# Varying a minibinder against the ankyrin repeat protein RP714

The site on RP714, a putative ankyrin repeat protein from Rickettsia prowazekii, posed a problem of mixed chemistry. Its helices displayed nonpolar side chains beside charged ones, so a binder had to cover greasy surface without stranding polar groups away from water. All structures and binding outcomes here were predicted by computer, not measured.

Target sequence: MPQLLTPPLSPLIIAVLNGNIEYTSELLQNGVDIDVRDKNGNSALHIAASKGYTKIATMLLLYGATIDAPNFELATPLHYAAANNYKDLTQYLLNMNANKSAVNKYN

Starting binder, 93 residues: SIKDLDKSEITILEVLIEFAKKNKKNPGKNLASQIKFLENSIKFFLKNNFGLDGEEFKLSYIDKVLEEETEIPEEVRELLEELKKELEELAAQ

Predicted complex (target, then binder):
């Protein structure tokens, strides 16, 4: 079979697209690549932010997902949470990102 | 106001507890930052599930939920108590 078509989506991306909290947790516990990207450069955290999946976003960040990764349009997960008016999720992402920046500044 | 927490909330509480335990067992160079990550995540969970809101996380917010929410399932109550204990021990390092 030719590999010139889009590669299969990661199970993590599929679990997050489906809003499947339990399967996402199982995958994260098994050490999957948390920063996998879909065809648009979206990580699991982009998808969770764009859909307002607050529990999934929390799990992803606590397992070490990259907070400010840009997709192919240079949008971050924060951009999608803000664009969709998820105020509490947007503030949460701001708080987590600000904390990351403070650590990097003093390293 | 009070609502039944389901399996997904239990899963989140277990993730928060595991995060605290990992940082207690193996405190890294960035422990203060990791404690802040945990506190922000607990604050977010409490706001979304119990309507608790504040500028900064306070450990007393967990106590407030435990004291004021009488319909919390026993499993969730036990997890909230464990989370408080783990956070207290982590912060004491």
């Amino acid at each position: 079979m030719p590999q010139l078509l889009t590669p299969p989506l990661s199970p993590l991306i599929i679990a997050v697209l489906n809003g499947n909290i339990e399967y996402t947790s199982e995958l994260l516990q098994n050490g999957v690549d948390i920063d996998v990207r879909d065809k648009n450069g979206n990580s699991a955290l982009h998808i969770a932010a764009s859909k307002g999946y607050t529990k999934i976003a929390t799990m992803l960040l606590l397992y070490g997902a990259t907070i400010d990764a840009p997709n192919f349009e240079l949008a971050t997960p924060l951009h999608y949470a803000a664009a969709n008016n998820y105020k509490d999720l947007t503030q949460y992402l701001l708080n987590m990102n600000a904390n990351k920046s403070a650590v990097n500044k003093y390293n | 106001s009070i609502k039944d927490l389901d399996k997904s909330e239990i899963t989140i509480l277990e993730v928060l507890i595991e995060f605290a335990k990992k940082n207690k067992k193996n405190p890294g160079k960035n422990l203060a930052s990791q404690i802040k990550f945990l506190e922000n995540s607990i604050k977010f969970f409490l706001k979304n599930n119990f309507g608790l809101d504040g500028e900064e996380f306070k450990l007393s917010y967990i106590d407030k939920v435990l004291e004021e929410e009488t319909e919390i399932p026993e499993e969730v109550r036990e997890l909230l108590e464990e989370l408080k204990k783990e956070l207290e021990e982590l912060a004491a390092q």

Each candidate was built on the parent sequence, the best design up to that point. Mutations always refer to the binder.

## Candidate 1: p.Ile12Leu, p.Leu16Phe, p.Phe44Leu

In binder helix 1, Ile12 touched target Lys55 and Met59, and Leu16 touched target Leu62. In helix 2, Phe44 covered target Thr54, Asp88, Leu89 and Tyr92.

This candidate was predicted to outperform the start and became the parent sequence. Leu12 and Phe16 both reached target Thr58, while the contacts of position 12 with target Met59 and position 44 with target Leu89 lapsed. Fuller packing around that threonine may have helped, though no mutation was isolated.

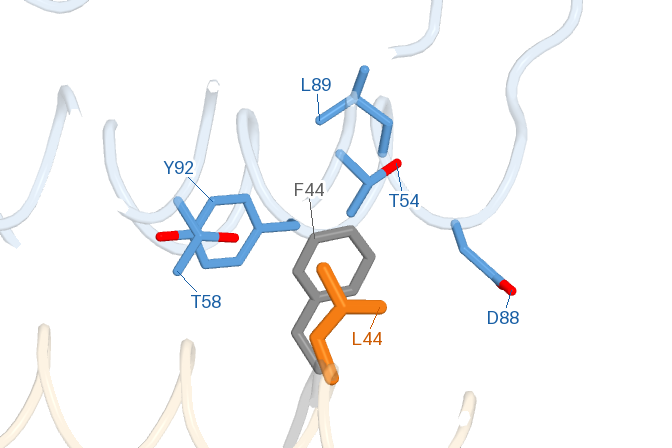
p.Phe44Leu, old side chain gray and new orange, with target Thr54, Asp88, Leu89 and Tyr92 in blue. The close-ups each come from a single predicted structure, whose polar contacts are dashed; the text goes by what most predictions agree on, which may be fewer bonds.

## Candidate 2: p.Leu12Trp, p.Phe19Leu, p.Ser33Thr

Leu12 lay against target Lys55 and Thr58, and Phe19 against target Leu62. Ser33, in helix 2, made a backbone hydrogen bond with target Asn99.

Against the parent sequence, predicted binding was far worse, and no reliable complex emerged. Tryptophan's bulky rings may not have fitted, but the other mutations could share the blame.

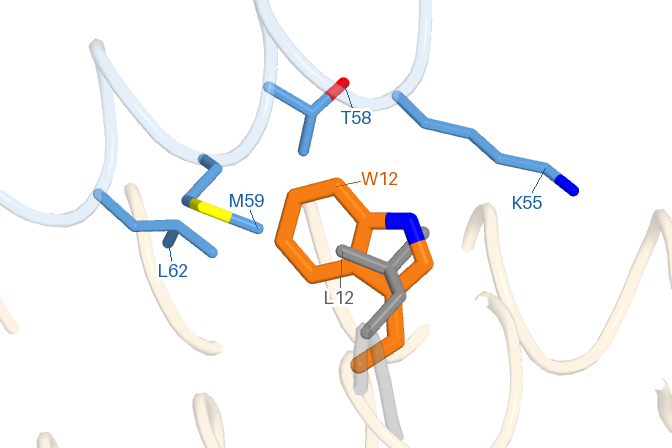
p.Leu12Trp beside target Lys55, Thr58, Met59 and Leu62.

## Candidate 3: p.Ser33Val

Ser33, hydrogen-bonded to target Asn99, was now replaced alone. The variant was expected to bind about as well as the parent sequence and was not kept. Val33 met target Val103, while binder Asn40 left target Met96, suggesting an even trade.

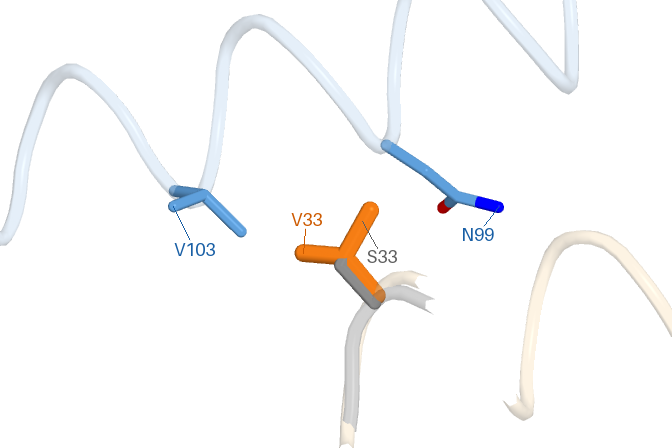
p.Ser33Val with target Asn99 and Val103.

## Candidate 4: p.Ser8Asn, p.Phe19Leu, p.Ser41Glu

Ser8, in helix 1, touched target Ile21 and hydrogen-bonded with target Glu22 and Lys55. Phe19 and Ser41 both contacted target Leu62, and Ser41 also hydrogen-bonded to target Tyr92.

In summary, the prediction was a large setback, with no dependable placement of the binder. Burying glutamate's charge among nonpolar groups was one plausible cause.

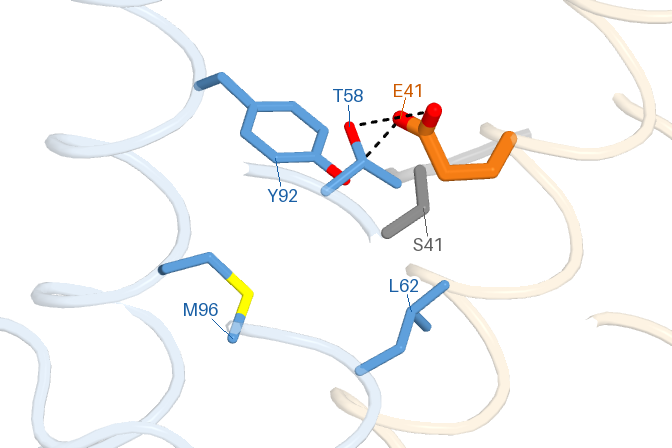
p.Ser41Glu among target Thr58, Leu62, Tyr92 and Met96.

## Candidate 5: p.Asn48His

Asn48, in helix 2, only grazed target Thr54 and Asp88. Predicted binding held steady, and the parent sequence stayed. His48 rested on the threonine and hydrogen-bonded to the aspartate, gains perhaps offset by binder Asn40 losing target Met96.

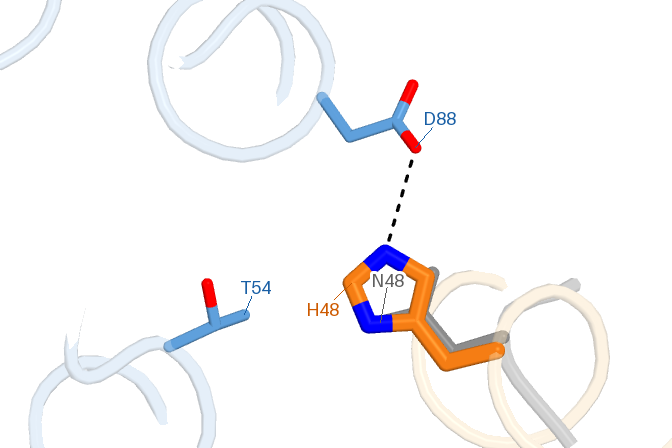
p.Asn48His with target Thr54 and Asp88.

## Candidate 6: p.Ser8Gln, p.Val15Leu, p.Asn40Met

Ser8 engaged target Ile21, Glu22 and Lys55; Val15 touched target Met59 and Tyr63; Asn40 touched target Tyr92 and Met96.

The modelled association was far weaker than the parent's. Gln8 lacked the backbone bond with target Glu22, Leu15 added target Leu62, and Met40 shifted toward target Asn95 and Asn99. Both Met40 and binder Ser41 lost packing against target Tyr92, so longer side chains may have unseated helix 2.

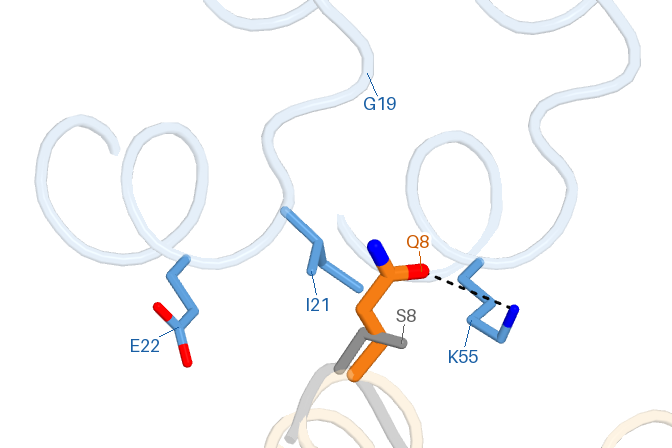
p.Ser8Gln near target Ile21, Glu22 and Lys55.

## Candidate 7: p.Asp6Ser, p.Ser8Lys, p.Thr11Ile

Loop residue Asp6 brushed target Lys55, Ser8 made its two hydrogen bonds, and Thr11 skimmed target Ile21, Glu22 and Ser25.

The candidate was predicted to perform like the parent sequence and was set aside. Ser6 made no lasting contact and Lys8 lost both bonds. However, Ile11 packed against target Ile21 and Glu22, and binder Lys7 formed a salt bridge with that glutamate, possibly compensating.

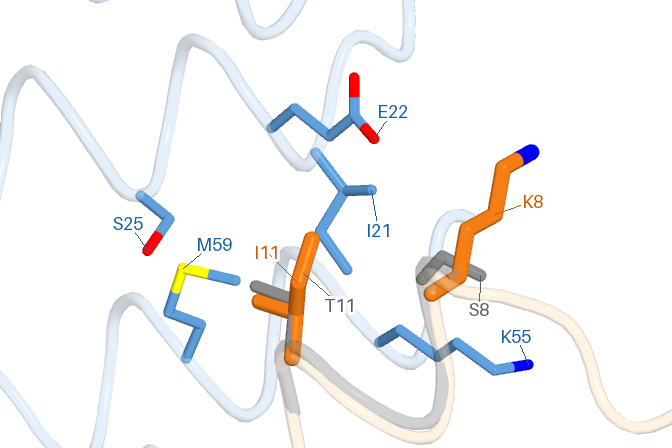
p.Ser8Lys and p.Thr11Ile near target Ile21, Glu22, Ser25 and Lys55.

## Candidate 8: p.Glu9Trp, p.Leu12Tyr, p.Phe37Thr

Glu9 formed a salt bridge with target Lys55, which Leu12 also touched. Phe37, in helix 2, covered target Met96 and Asn99.

Computed binding fell far below the parent's, without a credible docking arrangement. Removing the charge pair while crowding two aromatic residues around the lysine was a likely contributor.

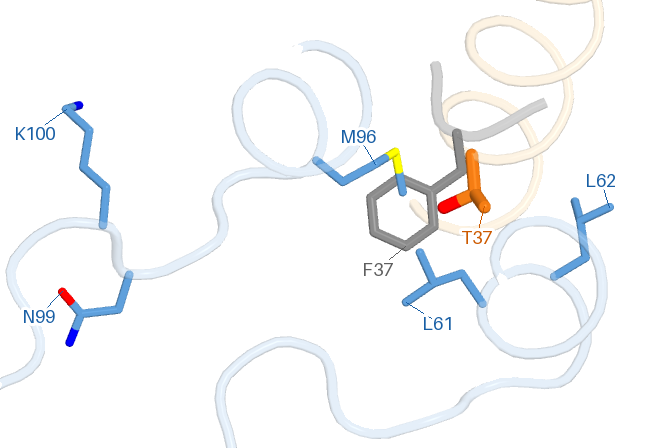
p.Phe37Thr near target Leu61, Leu62, Met96 and Asn99.

## Candidate 9: p.Thr11Ile, p.Leu12Ala, p.Phe37Met

Thr11 lay loosely by target Ile21, Leu12 against target Lys55 and Thr58, and Phe37 against target Met96 and Asn99.

This variant was expected to bind far less avidly than the parent sequence. It docked differently, with Ile11 on target Thr54, Ala12 on target Tyr92 and Met37 on target Tyr63. Alanine was perhaps too short to anchor the original arrangement.

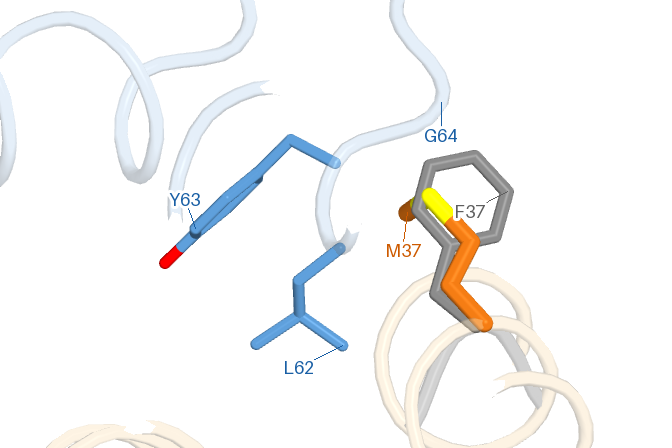
p.Phe37Met near target Leu62 and Tyr63, with the old binder overlaid on the new pose.

## Candidate 10: p.Glu74Lys

Glu74, in helix 4, had no persistent target contact. The charge reversal was a neutral change in the prediction and was not retained. Lys74 also found no partner, presumably explaining the indifference.

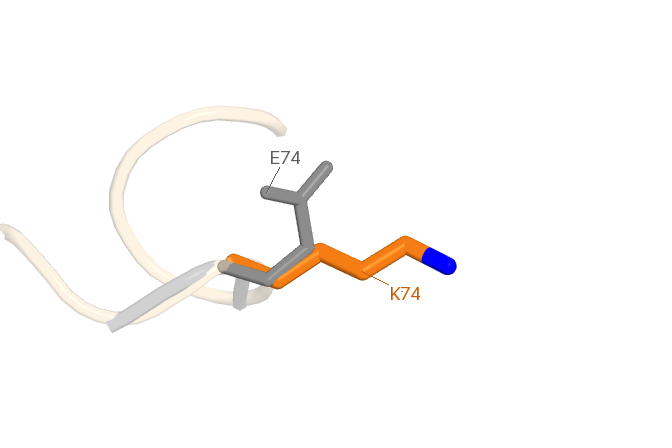
p.Glu74Lys, with no target residue near enough to draw.

## Candidate 11: p.Glu9Trp, p.Val15Ile, p.Asn40Val

Glu9 paired with target Lys55, Val15 met target Met59 and Tyr63, and Asn40 met target Tyr92 and Met96.

Predicted binding deteriorated sharply. Ile15 added target Leu62, and Val40 added target Asn95. Target Lys55 touched Trp9 but paired with binder Asp6 and lost binder Leu12. That rearrangement may have cost more than the added contacts returned.

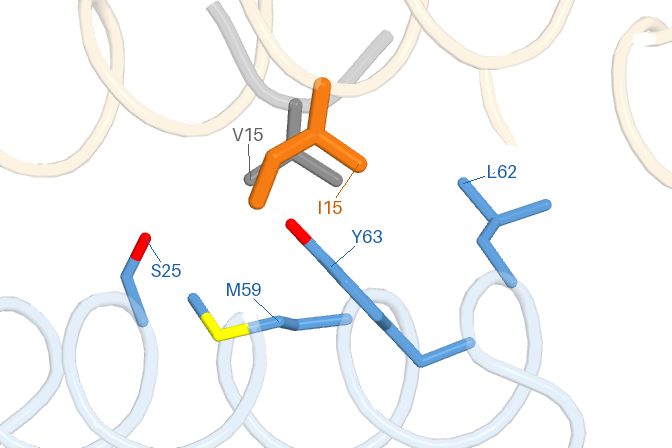
p.Val15Ile among target Ser25, Met59, Leu62 and Tyr63.

## Candidate 12: p.Asn30Val

Asn30 occupied a binder loop without steadily touching the target. Modelled binding was much weaker than in the parent sequence. Val30 made no stable contact either, yet binder Phe37 left target Asn99, and binder Ser41 lost packing against target Leu62 and Tyr92. Direct contacts offered no explanation; the loop may have helped position helix 2.

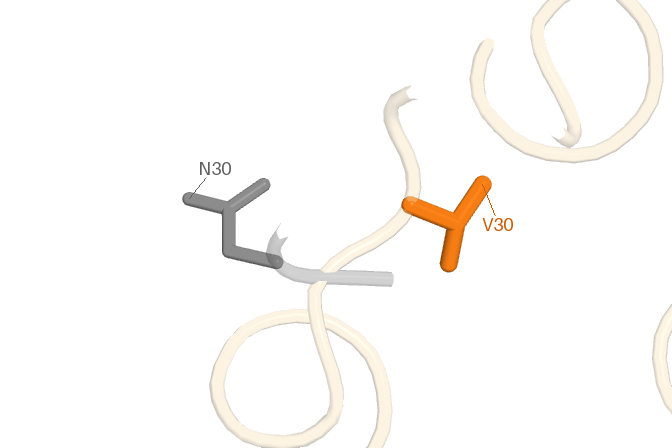
p.Asn30Val, with the old binder overlaid on the new pose and no target residue nearby.

## Candidate 13: p.Lys36His, p.Ser41Val, p.Lys47Tyr

Along helix 2, Lys36 touched target Asn99, Ser41 hydrogen-bonded to target Tyr92, and Lys47 formed a salt bridge with target Asp88.

The candidate was predicted to underperform the parent sequence badly. His36 gained a hydrogen bond to the asparagine, but Val41 lacked serine's hydroxyl, Tyr47 found no steady partner, and helix 1 shed contacts. Losing two established polar links probably outweighed the new one.

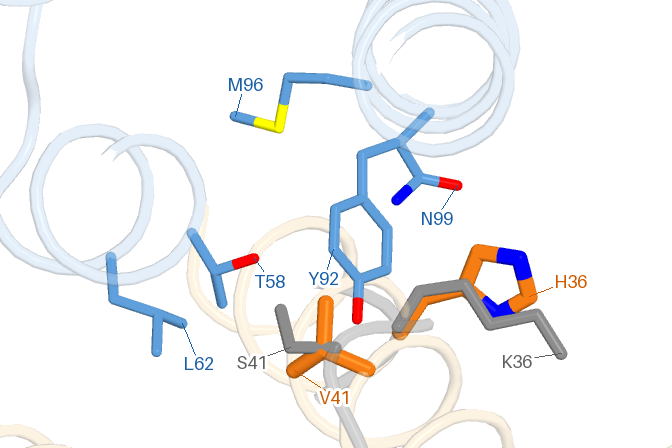
p.Ser41Val and p.Lys36His with target Thr58, Tyr92 and Asn99.

## Candidate 14: p.Ser8Lys, p.Glu9Gln, p.Lys36Tyr

Ser8 and Glu9 both held target Lys55, while Lys36 leaned on target Asn99. Relative to the parent sequence, the computed result was far worse, and the binding geometry was uncertain. Since candidate 7 had tolerated Lys8, suspicion fell on removing the neighbouring negative charge, although Tyr36 could have contributed.

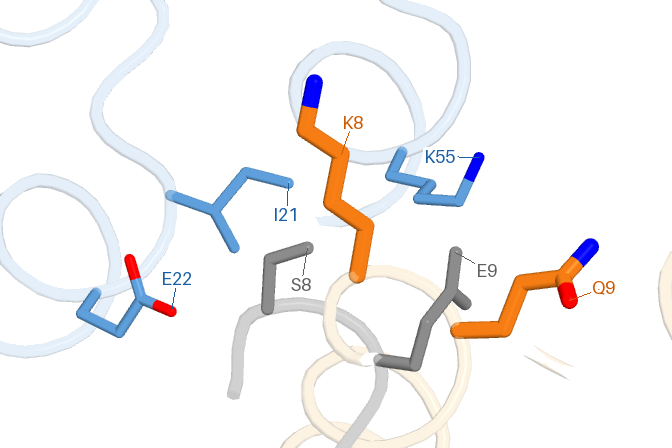
p.Ser8Lys and p.Glu9Gln with target Ile21, Glu22 and Lys55.

## Candidate 15: p.Phe16Ile, p.Phe19Tyr, p.Ser41Leu

Phe16, Phe19 and Ser41 converged on target Leu62. The variant was expected to bind much less avidly than the parent sequence. Tyr19 kept that contact, but Ile16 scarcely reached it. Leu41 added target Thr58 while forfeiting the hydrogen bond to target Tyr92. Moving bulk from position 16 to 41 may have spoiled the fit.

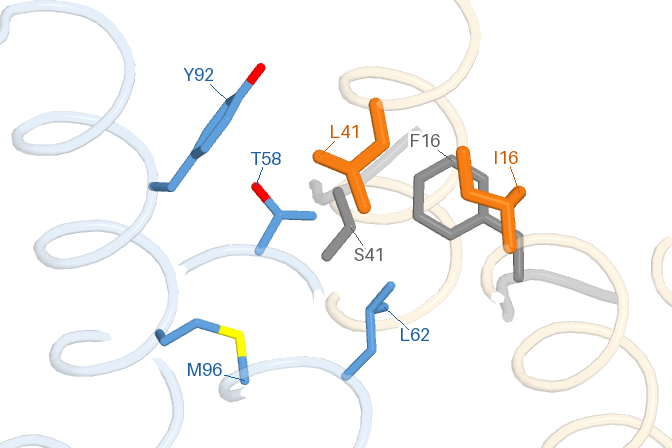
p.Ser41Leu and p.Phe16Ile with target Thr58, Leu62 and Tyr92.

## Candidate 16: p.Phe37Met

Phe37 rested on target Met96 and Asn99. Its replacement amounted to a slight predicted improvement and entered the parent sequence. Met37 retained only target Met96, perhaps fitting more comfortably as a flexible chain than a rigid ring. This mutation alone therefore did not explain candidate 9.

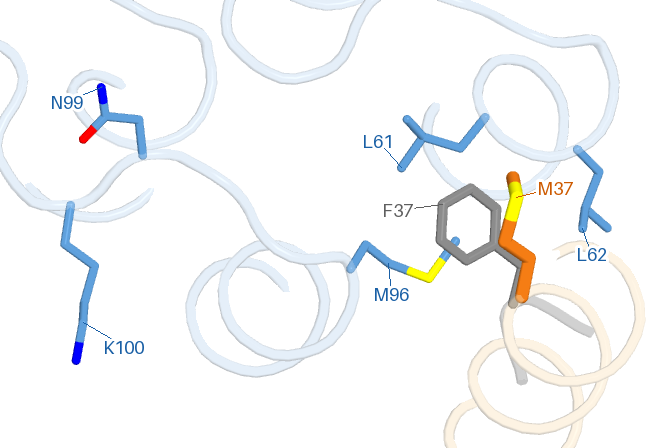
p.Phe37Met near target Leu61, Leu62, Met96 and Asn99.

## Candidate 17: p.Glu9Asp, p.Thr11Ile, p.Asn48Glu

Glu9 paired with target Lys55. Thr11 grazed target Ile21, Glu22, Ser25 and Met59, and Asn48 grazed target Thr54 and Asp88.

Predicted binding improved over the Met37 parent, and all three mutations were kept. Asp9 preserved the salt bridge, Ile11 packed against target Ile21 and Glu22, and Glu48 hydrogen-bonded to target Thr54 despite the like charge of nearby target Asp88. Firmer contacts at both edges plausibly helped, but individual credit could not be assigned.

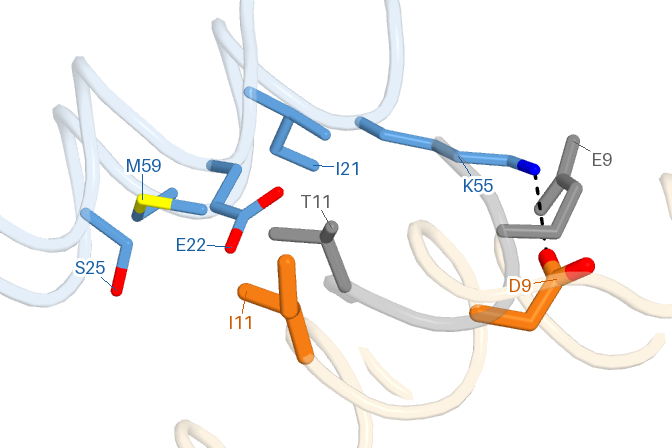
p.Thr11Ile and p.Glu9Asp with target Ile21, Glu22 and Lys55.

## The resulting design

Candidate 17 was best overall, with predicted binding far better than the start. It carried p.Glu9Asp, p.Thr11Ile, p.Ile12Leu, p.Leu16Phe, p.Phe37Met, p.Phe44Leu and p.Asn48Glu.

Final sequence: SIKDLDKSDIILLEVFIEFAKKNKKNPGKNLASQIKMLENSIKLFLKENFGLDGEEFKLSYIDKVLEEETEIPEEVRELLEELKKELEELAAQ

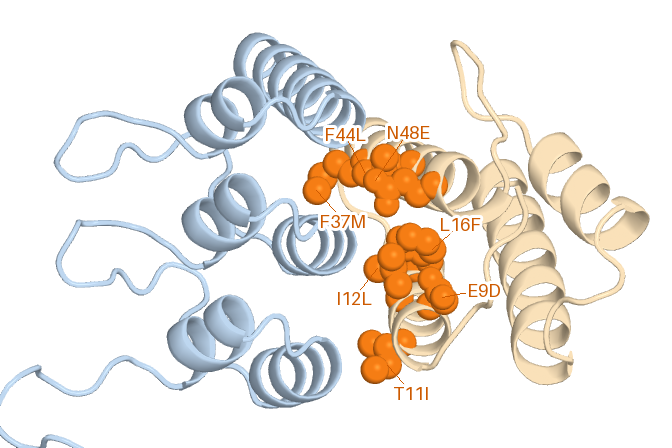
The final complex, target pale blue and binder pale orange, with side chains differing from the start as orange spheres.

## What the predictions favored

The predictions favored a closely fitted nonpolar centre. Binder Leu12, Val15, Phe16 and Phe19 covered the patch formed by target Thr58, Met59, Leu62 and Tyr63, and Ile11 extended it to target Ile21. On helix 2, Met37 met target Met96 and Leu44 met target Tyr92.

Around that centre, the favored designs kept matched polar partners: an acid at position 9 for target Lys55, a small hydroxyl side chain at 41 for target Tyr92, and lysine at 47 for target Asp88. Binder positions 33, 48 and 74 tolerated some change.

Candidates fared poorly with aromatics or alanine at 12, an uncharged residue at 9, or larger residues at 41, although all these warnings came from combined mutations. Valine at loop position 30 was disfavored on its own, so even a residue outside the interface deserved care.